# Edits to an antibody Fv against phosphocarrier protein HPr

Target, HPr from Bacillota: MNNMNKMKIRLNATADVQEFVRAAEKCDFDIDIQYDSTIVDAKSILGIFSLGLAKIFTVNCHGENAEFVDAIQKFAVA

Starting Fv: VH: QVQLVQSGAEVKKPGASVKVSCKAFGYTFTDYEMHWVRQAPGQGLEWVGWILFSDGRTNYAQKFQGRVTMTRDTSISTAYMELSRLRSDDTAVYYCARFDLNRLGAYIWGQGTMVTVSS VL: DIQMTQSPSSVSASVGDRVTIACRASESVRKILNWYQQRPGKAPQLLIYAAKKLASGVPSRFSGSGSGTDFTLTINSLQPEDFATYYCQQMYDTEETFGGGTKLEIK

A model of the two together, with the target as the first chain:
């Protein structure tokens, strides 16, 4: 089991954001995405676009979903 | 201010290829997507795809998979769209548009390039 | 992919009229819906993004509304320069799609 409460990711293109949001939408719990001091709903594609591309975001899950973790692993940073 | 200038009109025969260029002038050190949108005479807008300028990653509309290739040359701030095996229904104005992520539909558009495919 | 259907395909109206143009998506695009104005012989220009937000420099007589599958563009107090074709576009899906367009003719 990975650490599903906080993950670090990078989203480099519009397709990355679209894919991430679609995966987040399948979760029945809240997910936050944060850049610097700004926190937005990870299920809000408009909110994530407002943060910008090619940044390291922190993803905070308020629940556990292995399919979500697997789906976003390709965006993970070390 | 970013401005996009496209290459001139092209006349091609069926079966040929065309390569349209789109040069960006102005401030360019942020990464961006260059989108391509075409419009046949008297018809609506049709999305062709985009290229991520920094690394060349592409996303093509399914209709154009296998016939379109998008490339870029970062040294001259220029994006290219090449369409192969041209047919008469590829006759259109081809626009490039730079995508601004802080305004989700905020494209900076080129002037368009007319491509005519006729025997 | 997500099909975008605009209606009507054309509309005639007089200066000063209120005109409403509809755009329907085949599945929810949330609020990731743009409107463009294209004057004859010109590139499209952004009017509205995120369903209801005005692009820079766009007159306040333009407004957008809707979410999910049903969207509208409204032009209050139509002006002669509003003669153009209007397109909606979704960017919710990785296969981006435009509506078929609505041509606005000024009487």
């Amino acid at each position: 089991m990975n650490n599903m409460n906080k993950m670090k990711i990078r989203l480099n293109a519009t397709a990355d954001v679209q894919e991430f949001v679609r995966a987040a939408e399948k979760c029945d719990f809240d997910i936050d995405i944060q850049y610097d001091s700004t926190i937005v709903d990870a299920k809000s594609i408009l909110g994530i676009f407002s943060l910008g591309l090619a940044k390291i975001f922190t993803v905070n899950c308020h629940g556990e979903n292995a399919e979500f973790v697997d789906a976003i692993q390709k965006f993970a940073v070390a | 201010q970013v401005q996009l200038v496209q290459s001139g009109a092209e006349v091609k025969k069926p079966g040929a290829s065309v390569k349209v260029s789109c040069k960006a002038f102005g401030y360019t050190f942020t990464d961006y997507e260059m989108h391509w949108v075409r419009q046949a005479p008297g018809q609506g807008l049709e999305w062709v795809g985009w290229i991520l300028f920094s690394d060349g990653r592409t996303n093509y509309a399914q209709k154009f998979q296998g016939r379109v290739t998008m490339t870029r040359d970062t040294s001259i701030s220029t994006a290219y769209m090449e369409l192969s095996r041209l047919r008469s229904d590829d006759t259109a104005v081809y626009y490039c548009a730079r995508f601004d992520l802080n305004r989700l539909g905020a494209y900076i558009w080129g002037q368009g390039t007319m491509v005519t495919v006729s025997s | 992919d997500i099909q975008m259907t605009q209606s009507p395909s054309s509309v005639s109206a007089s200066v000063g009229d209120r005109v409403t143009i509809a755009c329907r998506a085949s599945e929810s695009v949330r609020k990731i819906l743009n409107w463009y104005q294209q004057r004859p012989g010109k590139a499209p220009q952004l009017l509205i993004y995120a369903a209801k937000k005005l692009a820079s420099g766009v007159p306040s007589r333009f407004s957008g509304s809707g979410s999910g599958t049903d969207f509208t563009l409204t032009i209050n107090s139509l002006q002669p320069e509003d003669f153009a074709t209007y397109y909606c576009q979704q960017m919710y899906d990785t296969e981006e799609t435009f509506g078929g367009g609505t041509k606005l003719e000024i009487k």

The site was mostly helical. In the starting design, the heavy chain met HPr's Ala13 to Asp16, Phe49 and Leu53. The light chain met its polar Gln18, Arg22 and Glu25 and its nonpolar Ala15, Ile45 and Leu46.

Residues are numbered sequentially along each chain, not by an antibody scheme. Every structure and outcome here was computed, and none was measured in a laboratory. Each candidate was built from and compared with the template, meaning the best design so far.

## Light-chain Y92K and D93G

The predicted effect of Y92K with D93G on binding was strongly negative. Light-chain Tyr92 had rested against HPr's Arg22 and hydrogen-bonded to its Glu25, while light-chain Asp93 had formed a salt bridge with that arginine. The candidate could not be placed reliably. Adding a positive charge and removing a negative one beside an arginine plausibly hurt, though the edits were not separated.

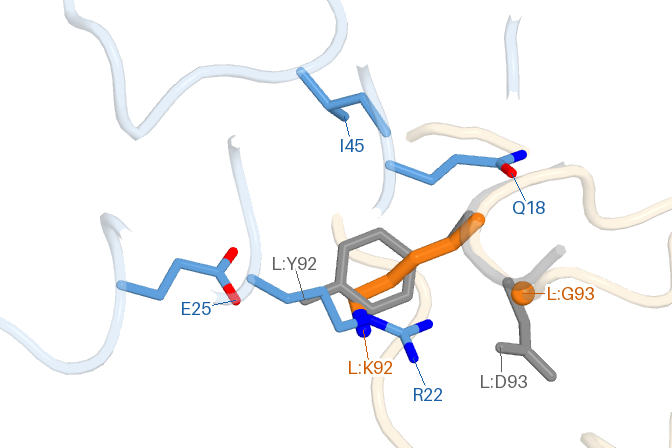
Light-chain Y92K and D93G overlaid on the template's pose near HPr's Gln18, Arg22 and Glu25, with old side chains gray, new ones orange and target residues blue. Throughout, dashed lines are the polar contacts of just the one model drawn; the text counts only contacts that most of the models share.

## Heavy-chain W50K and light-chain I32R

Together, W50K and I32R were highly detrimental to modelled binding. Heavy-chain Trp50 had covered HPr's Ala13 and Ala15, and light-chain Ile32 its Ile45 and Leu46. No dependable pose emerged. Both edits brought charge to nonpolar surfaces, so either could have been responsible.

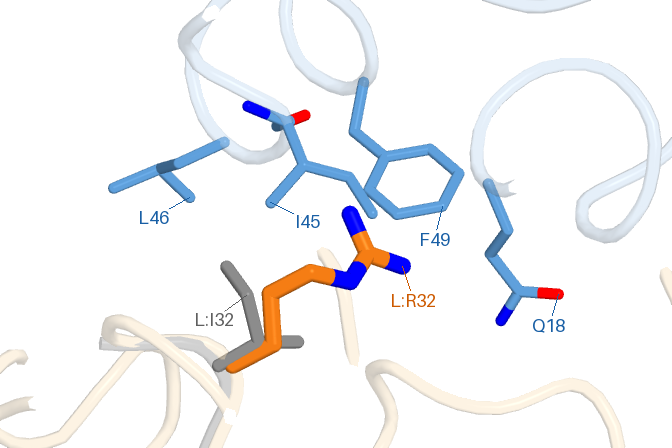
Light-chain I32R overlaid on the template's pose near HPr's Ile45, Leu46 and Phe49.

## Heavy-chain E33Y and light-chain K53L

Predicted binding strength with E33Y and K53L was far lower than for the template. Heavy-chain Glu33 had hydrogen-bonded to both the backbone and side chain of HPr's Thr14, whereas light-chain Lys53 had no consistent contact. Losing the glutamate was therefore the likelier cause, but it was not isolated, and the candidate's placement was uncertain.

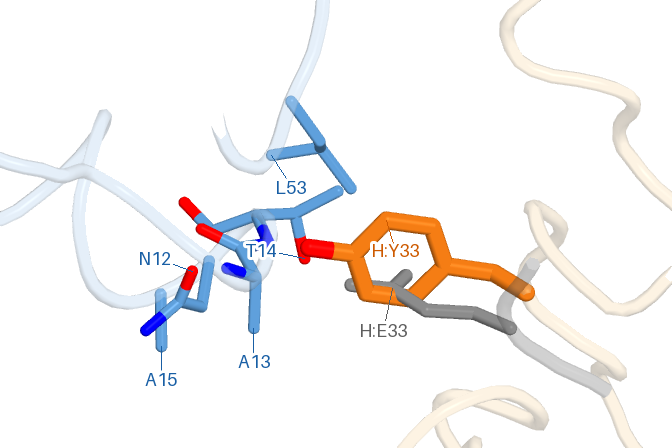
Heavy-chain E33Y overlaid on the template's pose near HPr's Ala13, Thr14 and Ala15.

## Heavy-chain L101V

Given L101V, the Fv was expected to bind better, and this candidate became the template. In heavy-chain CDR3, Leu101 had touched only HPr's Leu53, while valine reached its Phe49 as well. The shorter, beta-branched side chain may have fitted these two hydrophobic residues more snugly.

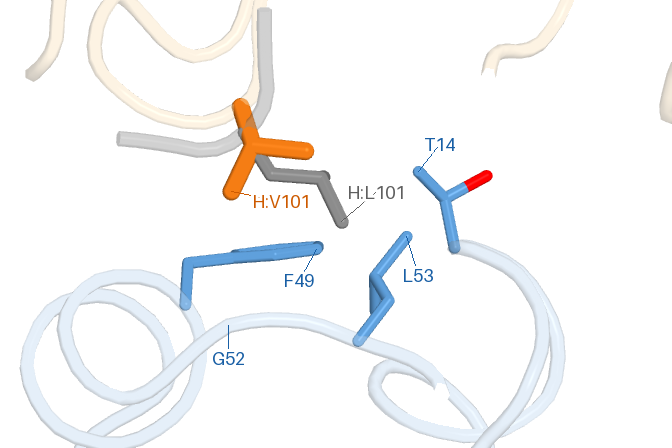
Heavy-chain L101V with HPr's Phe49, Gly52 and Leu53.

## Light-chain Y92D

The computed effect of Y92D on binding was sharply negative. In the template, light-chain Tyr92 lay against HPr's Arg22 and Glu25 and hydrogen-bonded to the latter. Aspartate made only a backbone hydrogen bond to the arginine, and light-chain Arg30 now sat close to that same positive charge. Lost ring packing and charge repulsion probably both contributed.

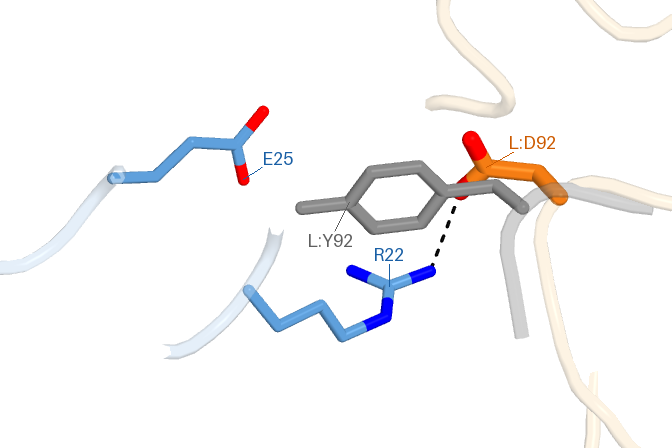
Light-chain Y92D with HPr's Arg22 and Glu25.

## Heavy-chain R57Y

R57Y was very unfavorable for predicted binding. Heavy-chain Arg57, in CDR2, had formed a salt bridge with HPr's Asp16, which neutral tyrosine could not reproduce. That loss was the likely cause, although the new pose was too uncertain to interpret.

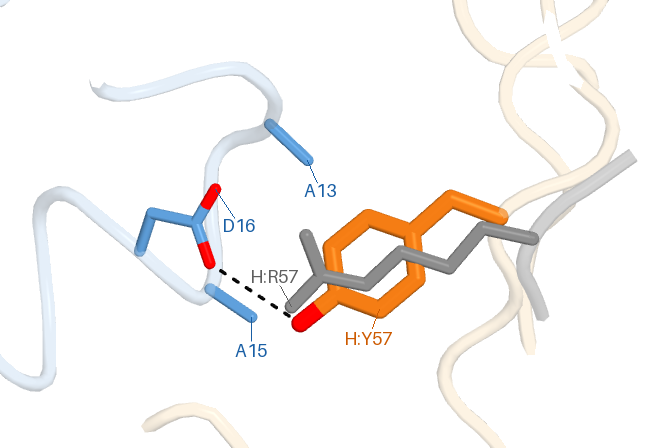
Heavy-chain R57Y with HPr's Ala13, Ala15 and Asp16.

## Heavy-chain F99Q

Modelled binding for the F99Q candidate was much weaker than for the template. Glutamine still touched HPr's Thr14, as heavy-chain Phe99 had. However, heavy-chain Val101 lost HPr's Phe49, while heavy-chain Tyr32 picked up its Leu53. The aromatic ring may have helped hold CDR3 in shape.

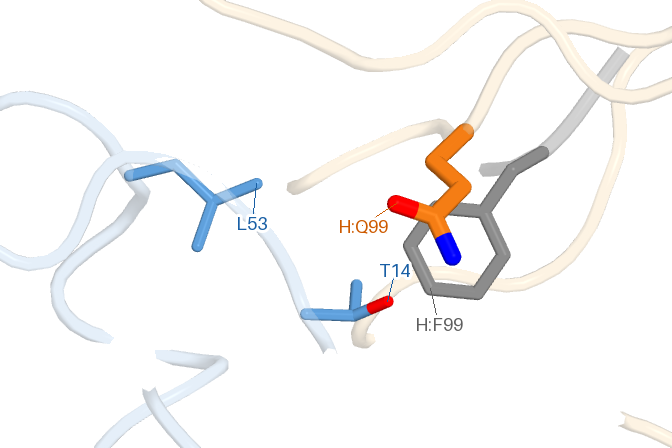
Heavy-chain F99Q with HPr's Thr14 and Leu53.

## Heavy-chain L104P

With L104P, the Fv was predicted to bind far worse. Heavy-chain Leu104 had nestled against HPr's Leu46 and Phe49, and the candidate found no convincing position on the target. Proline probably gave up that hydrophobic contact and may also have distorted the CDR3 backbone.

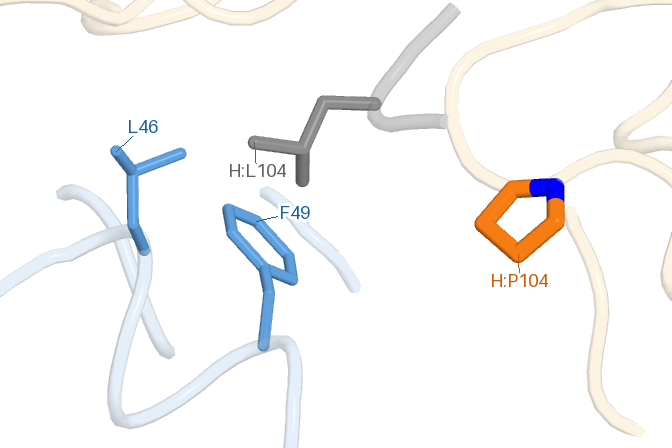
Heavy-chain L104P overlaid on the template's pose near HPr's Leu46 and Phe49.

## Heavy-chain F99D

F99D had a large negative effect on computed binding. Aspartate replaced the ring's packing against HPr's Thr14 with a hydrogen bond. Heavy-chain Val101 again lost HPr's Phe49, light-chain Asp93 lost its backbone hydrogen bond to HPr's Gln18, and contact with HPr's Ala13 passed from heavy-chain Trp50 to Leu52. As with glutamine, a polar replacement seemed to unsettle the surrounding interface.

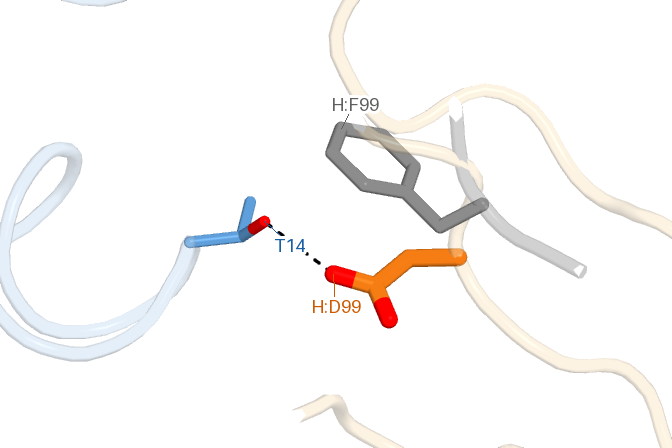
Heavy-chain F99D with HPr's Thr14.

## Heavy-chain N102Y and light-chain Y92W

The predicted effect of N102Y with Y92W on binding was favorable, and both entered the template. Heavy-chain Asn102 had lacked a regular partner, whereas tyrosine lay against HPr's Ser50 and Gly52. Light-chain Trp92 gave up the hydrogen bond to HPr's Glu25 but spread across its Val21, Arg22, Glu25 and Ile45, and light-chain Asp93 gained packing against the arginine. Both larger side chains plausibly buried more surface, and this candidate alone could not divide the credit.

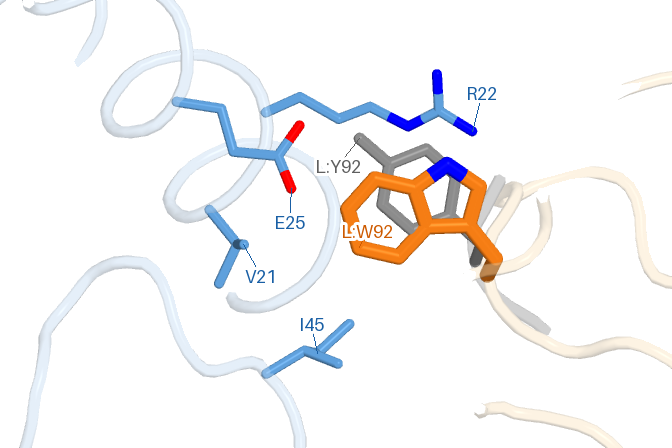
Light-chain Y92W with HPr's Val21, Arg22, Glu25 and Ile45.

## Light-chain I32L

Expected binding strength with I32L was higher than for the template, so the edit was kept. In light-chain CDR1, leucine touched HPr's Ile45 and Leu46 just as isoleucine had. Light-chain Glu96 gained a hydrogen bond to HPr's Gln18, while heavy-chain Tyr102 and Leu104 lost HPr's Ser50 and Leu46, respectively. These mixed shifts did not clearly explain the gain.

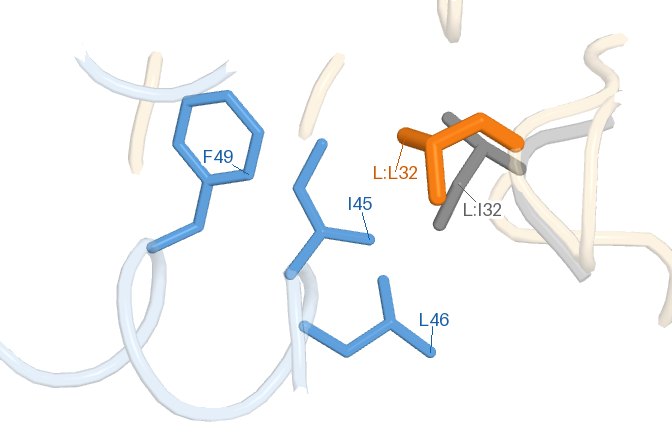
Light-chain I32L with HPr's Ile45, Leu46 and Phe49.

## Heavy-chain Y102N

Given the reversion Y102N, the Fv was expected to bind about as well as before, and the template kept tyrosine. Asparagine lost the ring's contact with HPr's Gly52, while heavy-chain Leu52 gained one with HPr's Asn12. The tyrosine thus seemed dispensable, pointing to light-chain Y92W as the main source of their joint gain.

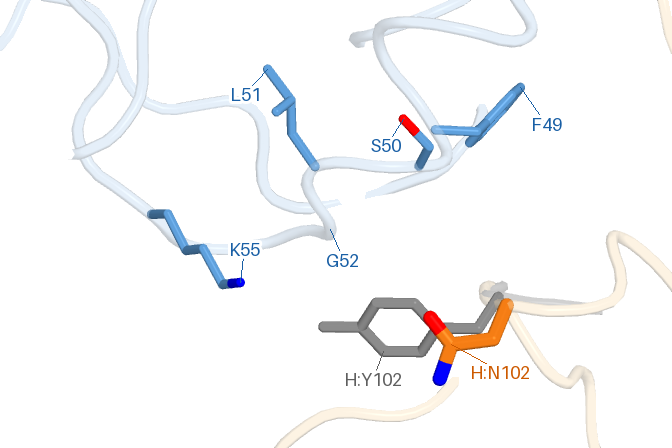
Heavy-chain Y102N with HPr's Phe49, Ser50 and Gly52.

## Light-chain E96Y

The modelled effect of E96Y on binding was negative. Light-chain Glu96, in CDR3, had hydrogen-bonded to HPr's Gln18. Tyrosine both bonded to and leaned on that residue, and added a hydrogen bond to HPr's Thr14. Heavy-chain Leu52 gained HPr's Asn12, but heavy-chain Trp50 lost its contact with HPr's Ala15. The bulky ring may have disturbed neighboring packing enough to outweigh the additions.

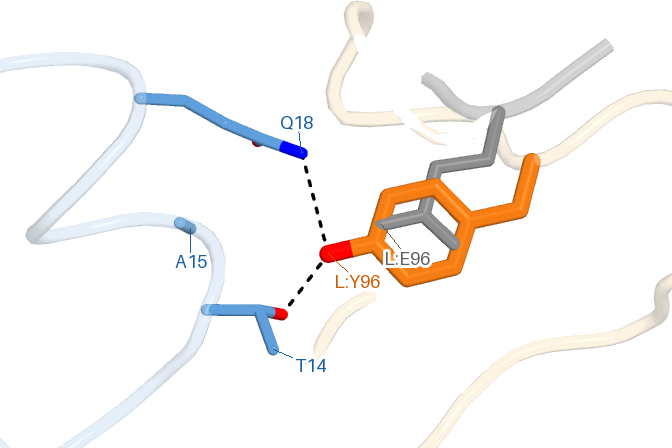
Light-chain E96Y with HPr's Thr14, Ala15 and Gln18.

## Heavy-chain Y102H and light-chain A50W

Combining Y102H and A50W was severely detrimental to predicted binding. Heavy-chain Tyr102 had rested on HPr's Gly52, while histidine only grazed its Phe49, Ser50 and Gly52. Light-chain Trp50 touched HPr's Leu46, as alanine had. Since losing the tyrosine had been tolerated before, crowding by tryptophan was the likelier cause, though neither edit was tested alone.

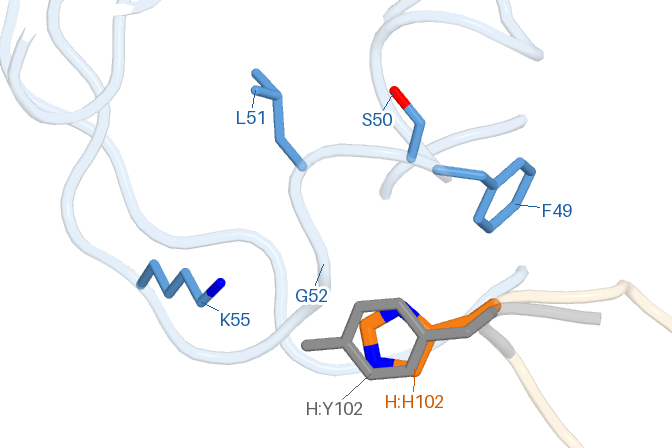
Heavy-chain Y102H with HPr's Phe49, Ser50 and Gly52.

## Heavy-chain Y102N and light-chain E96Y

Computed binding strength with Y102N and E96Y was lower than for the template. Heavy-chain Asn102 gave up HPr's Gly52, and light-chain Tyr96 again engaged its Thr14 as well as Gln18. Heavy-chain Trp50 once more lost HPr's Ala15. The result matched the single edits, suggesting that E96Y carried the penalty.

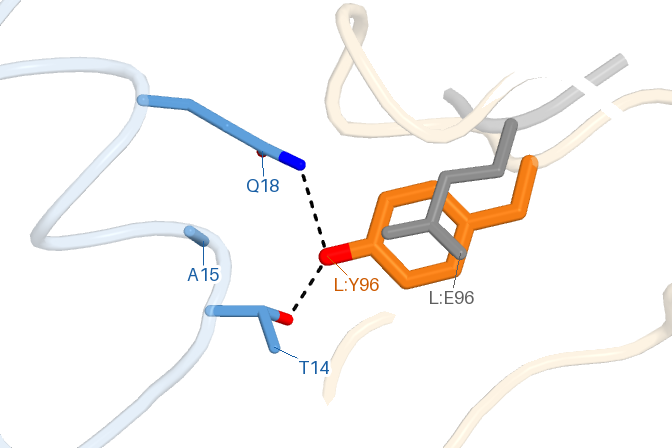
Light-chain E96Y in the paired candidate, with HPr's Thr14, Ala15 and Gln18.

## The design with heavy-chain L101V and N102Y, light-chain I32L and Y92W

The best design was the template left by I32L. It was predicted to bind far better than the starting Fv, with moderate confidence in its interface.

Final Fv: VH: QVQLVQSGAEVKKPGASVKVSCKAFGYTFTDYEMHWVRQAPGQGLEWVGWILFSDGRTNYAQKFQGRVTMTRDTSISTAYMELSRLRSDDTAVYYCARFDVYRLGAYIWGQGTMVTVSS VL: DIQMTQSPSSVSASVGDRVTIACRASESVRKLLNWYQQRPGKAPQLLIYAAKKLASGVPSRFSGSGSGTDFTLTINSLQPEDFATYYCQQMWDTEETFGGGTKLEIK

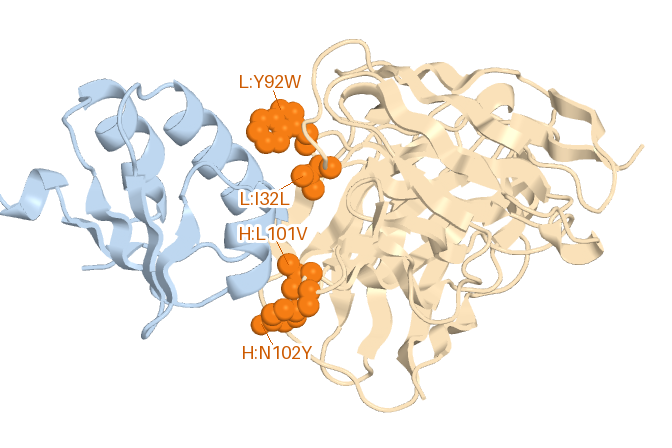
The final complex, with HPr pale blue, the Fv pale orange and side chains that differ from the start as orange spheres.

## What HPr wanted from a binder

The predictions favored well-fitted aliphatic side chains against HPr's Ile45, Leu46, Phe49 and Leu53, supplied by heavy-chain Val101 and Leu104 and light-chain Leu32. They also favored a broad aromatic at light-chain 92, with tryptophan apparently best, and phenylalanine at heavy-chain 99 beside HPr's Thr14. Heavy-chain 102 accepted tyrosine or asparagine.

Around this packing, the preferred designs kept complementary polar partners: heavy-chain Arg57 for HPr's Asp16, heavy-chain Glu33 for its Thr14, and light-chain Arg30, Asp93 and Glu96 for its Glu25, Arg22 and Gln18, respectively. Heavy-chain Trp50 and light-chain Ala50 also stayed. Support for those two, and for heavy-chain Glu33 and light-chain Asp93, came only from paired edits, and light-chain Arg30 was never varied.

The predictions argued against putting charged or polar residues in place of the main packing side chains, proline at heavy-chain 104, and tyrosine at heavy-chain 57 or light-chain 96. They favored preserving existing packing over adding a hydrogen bond at its expense.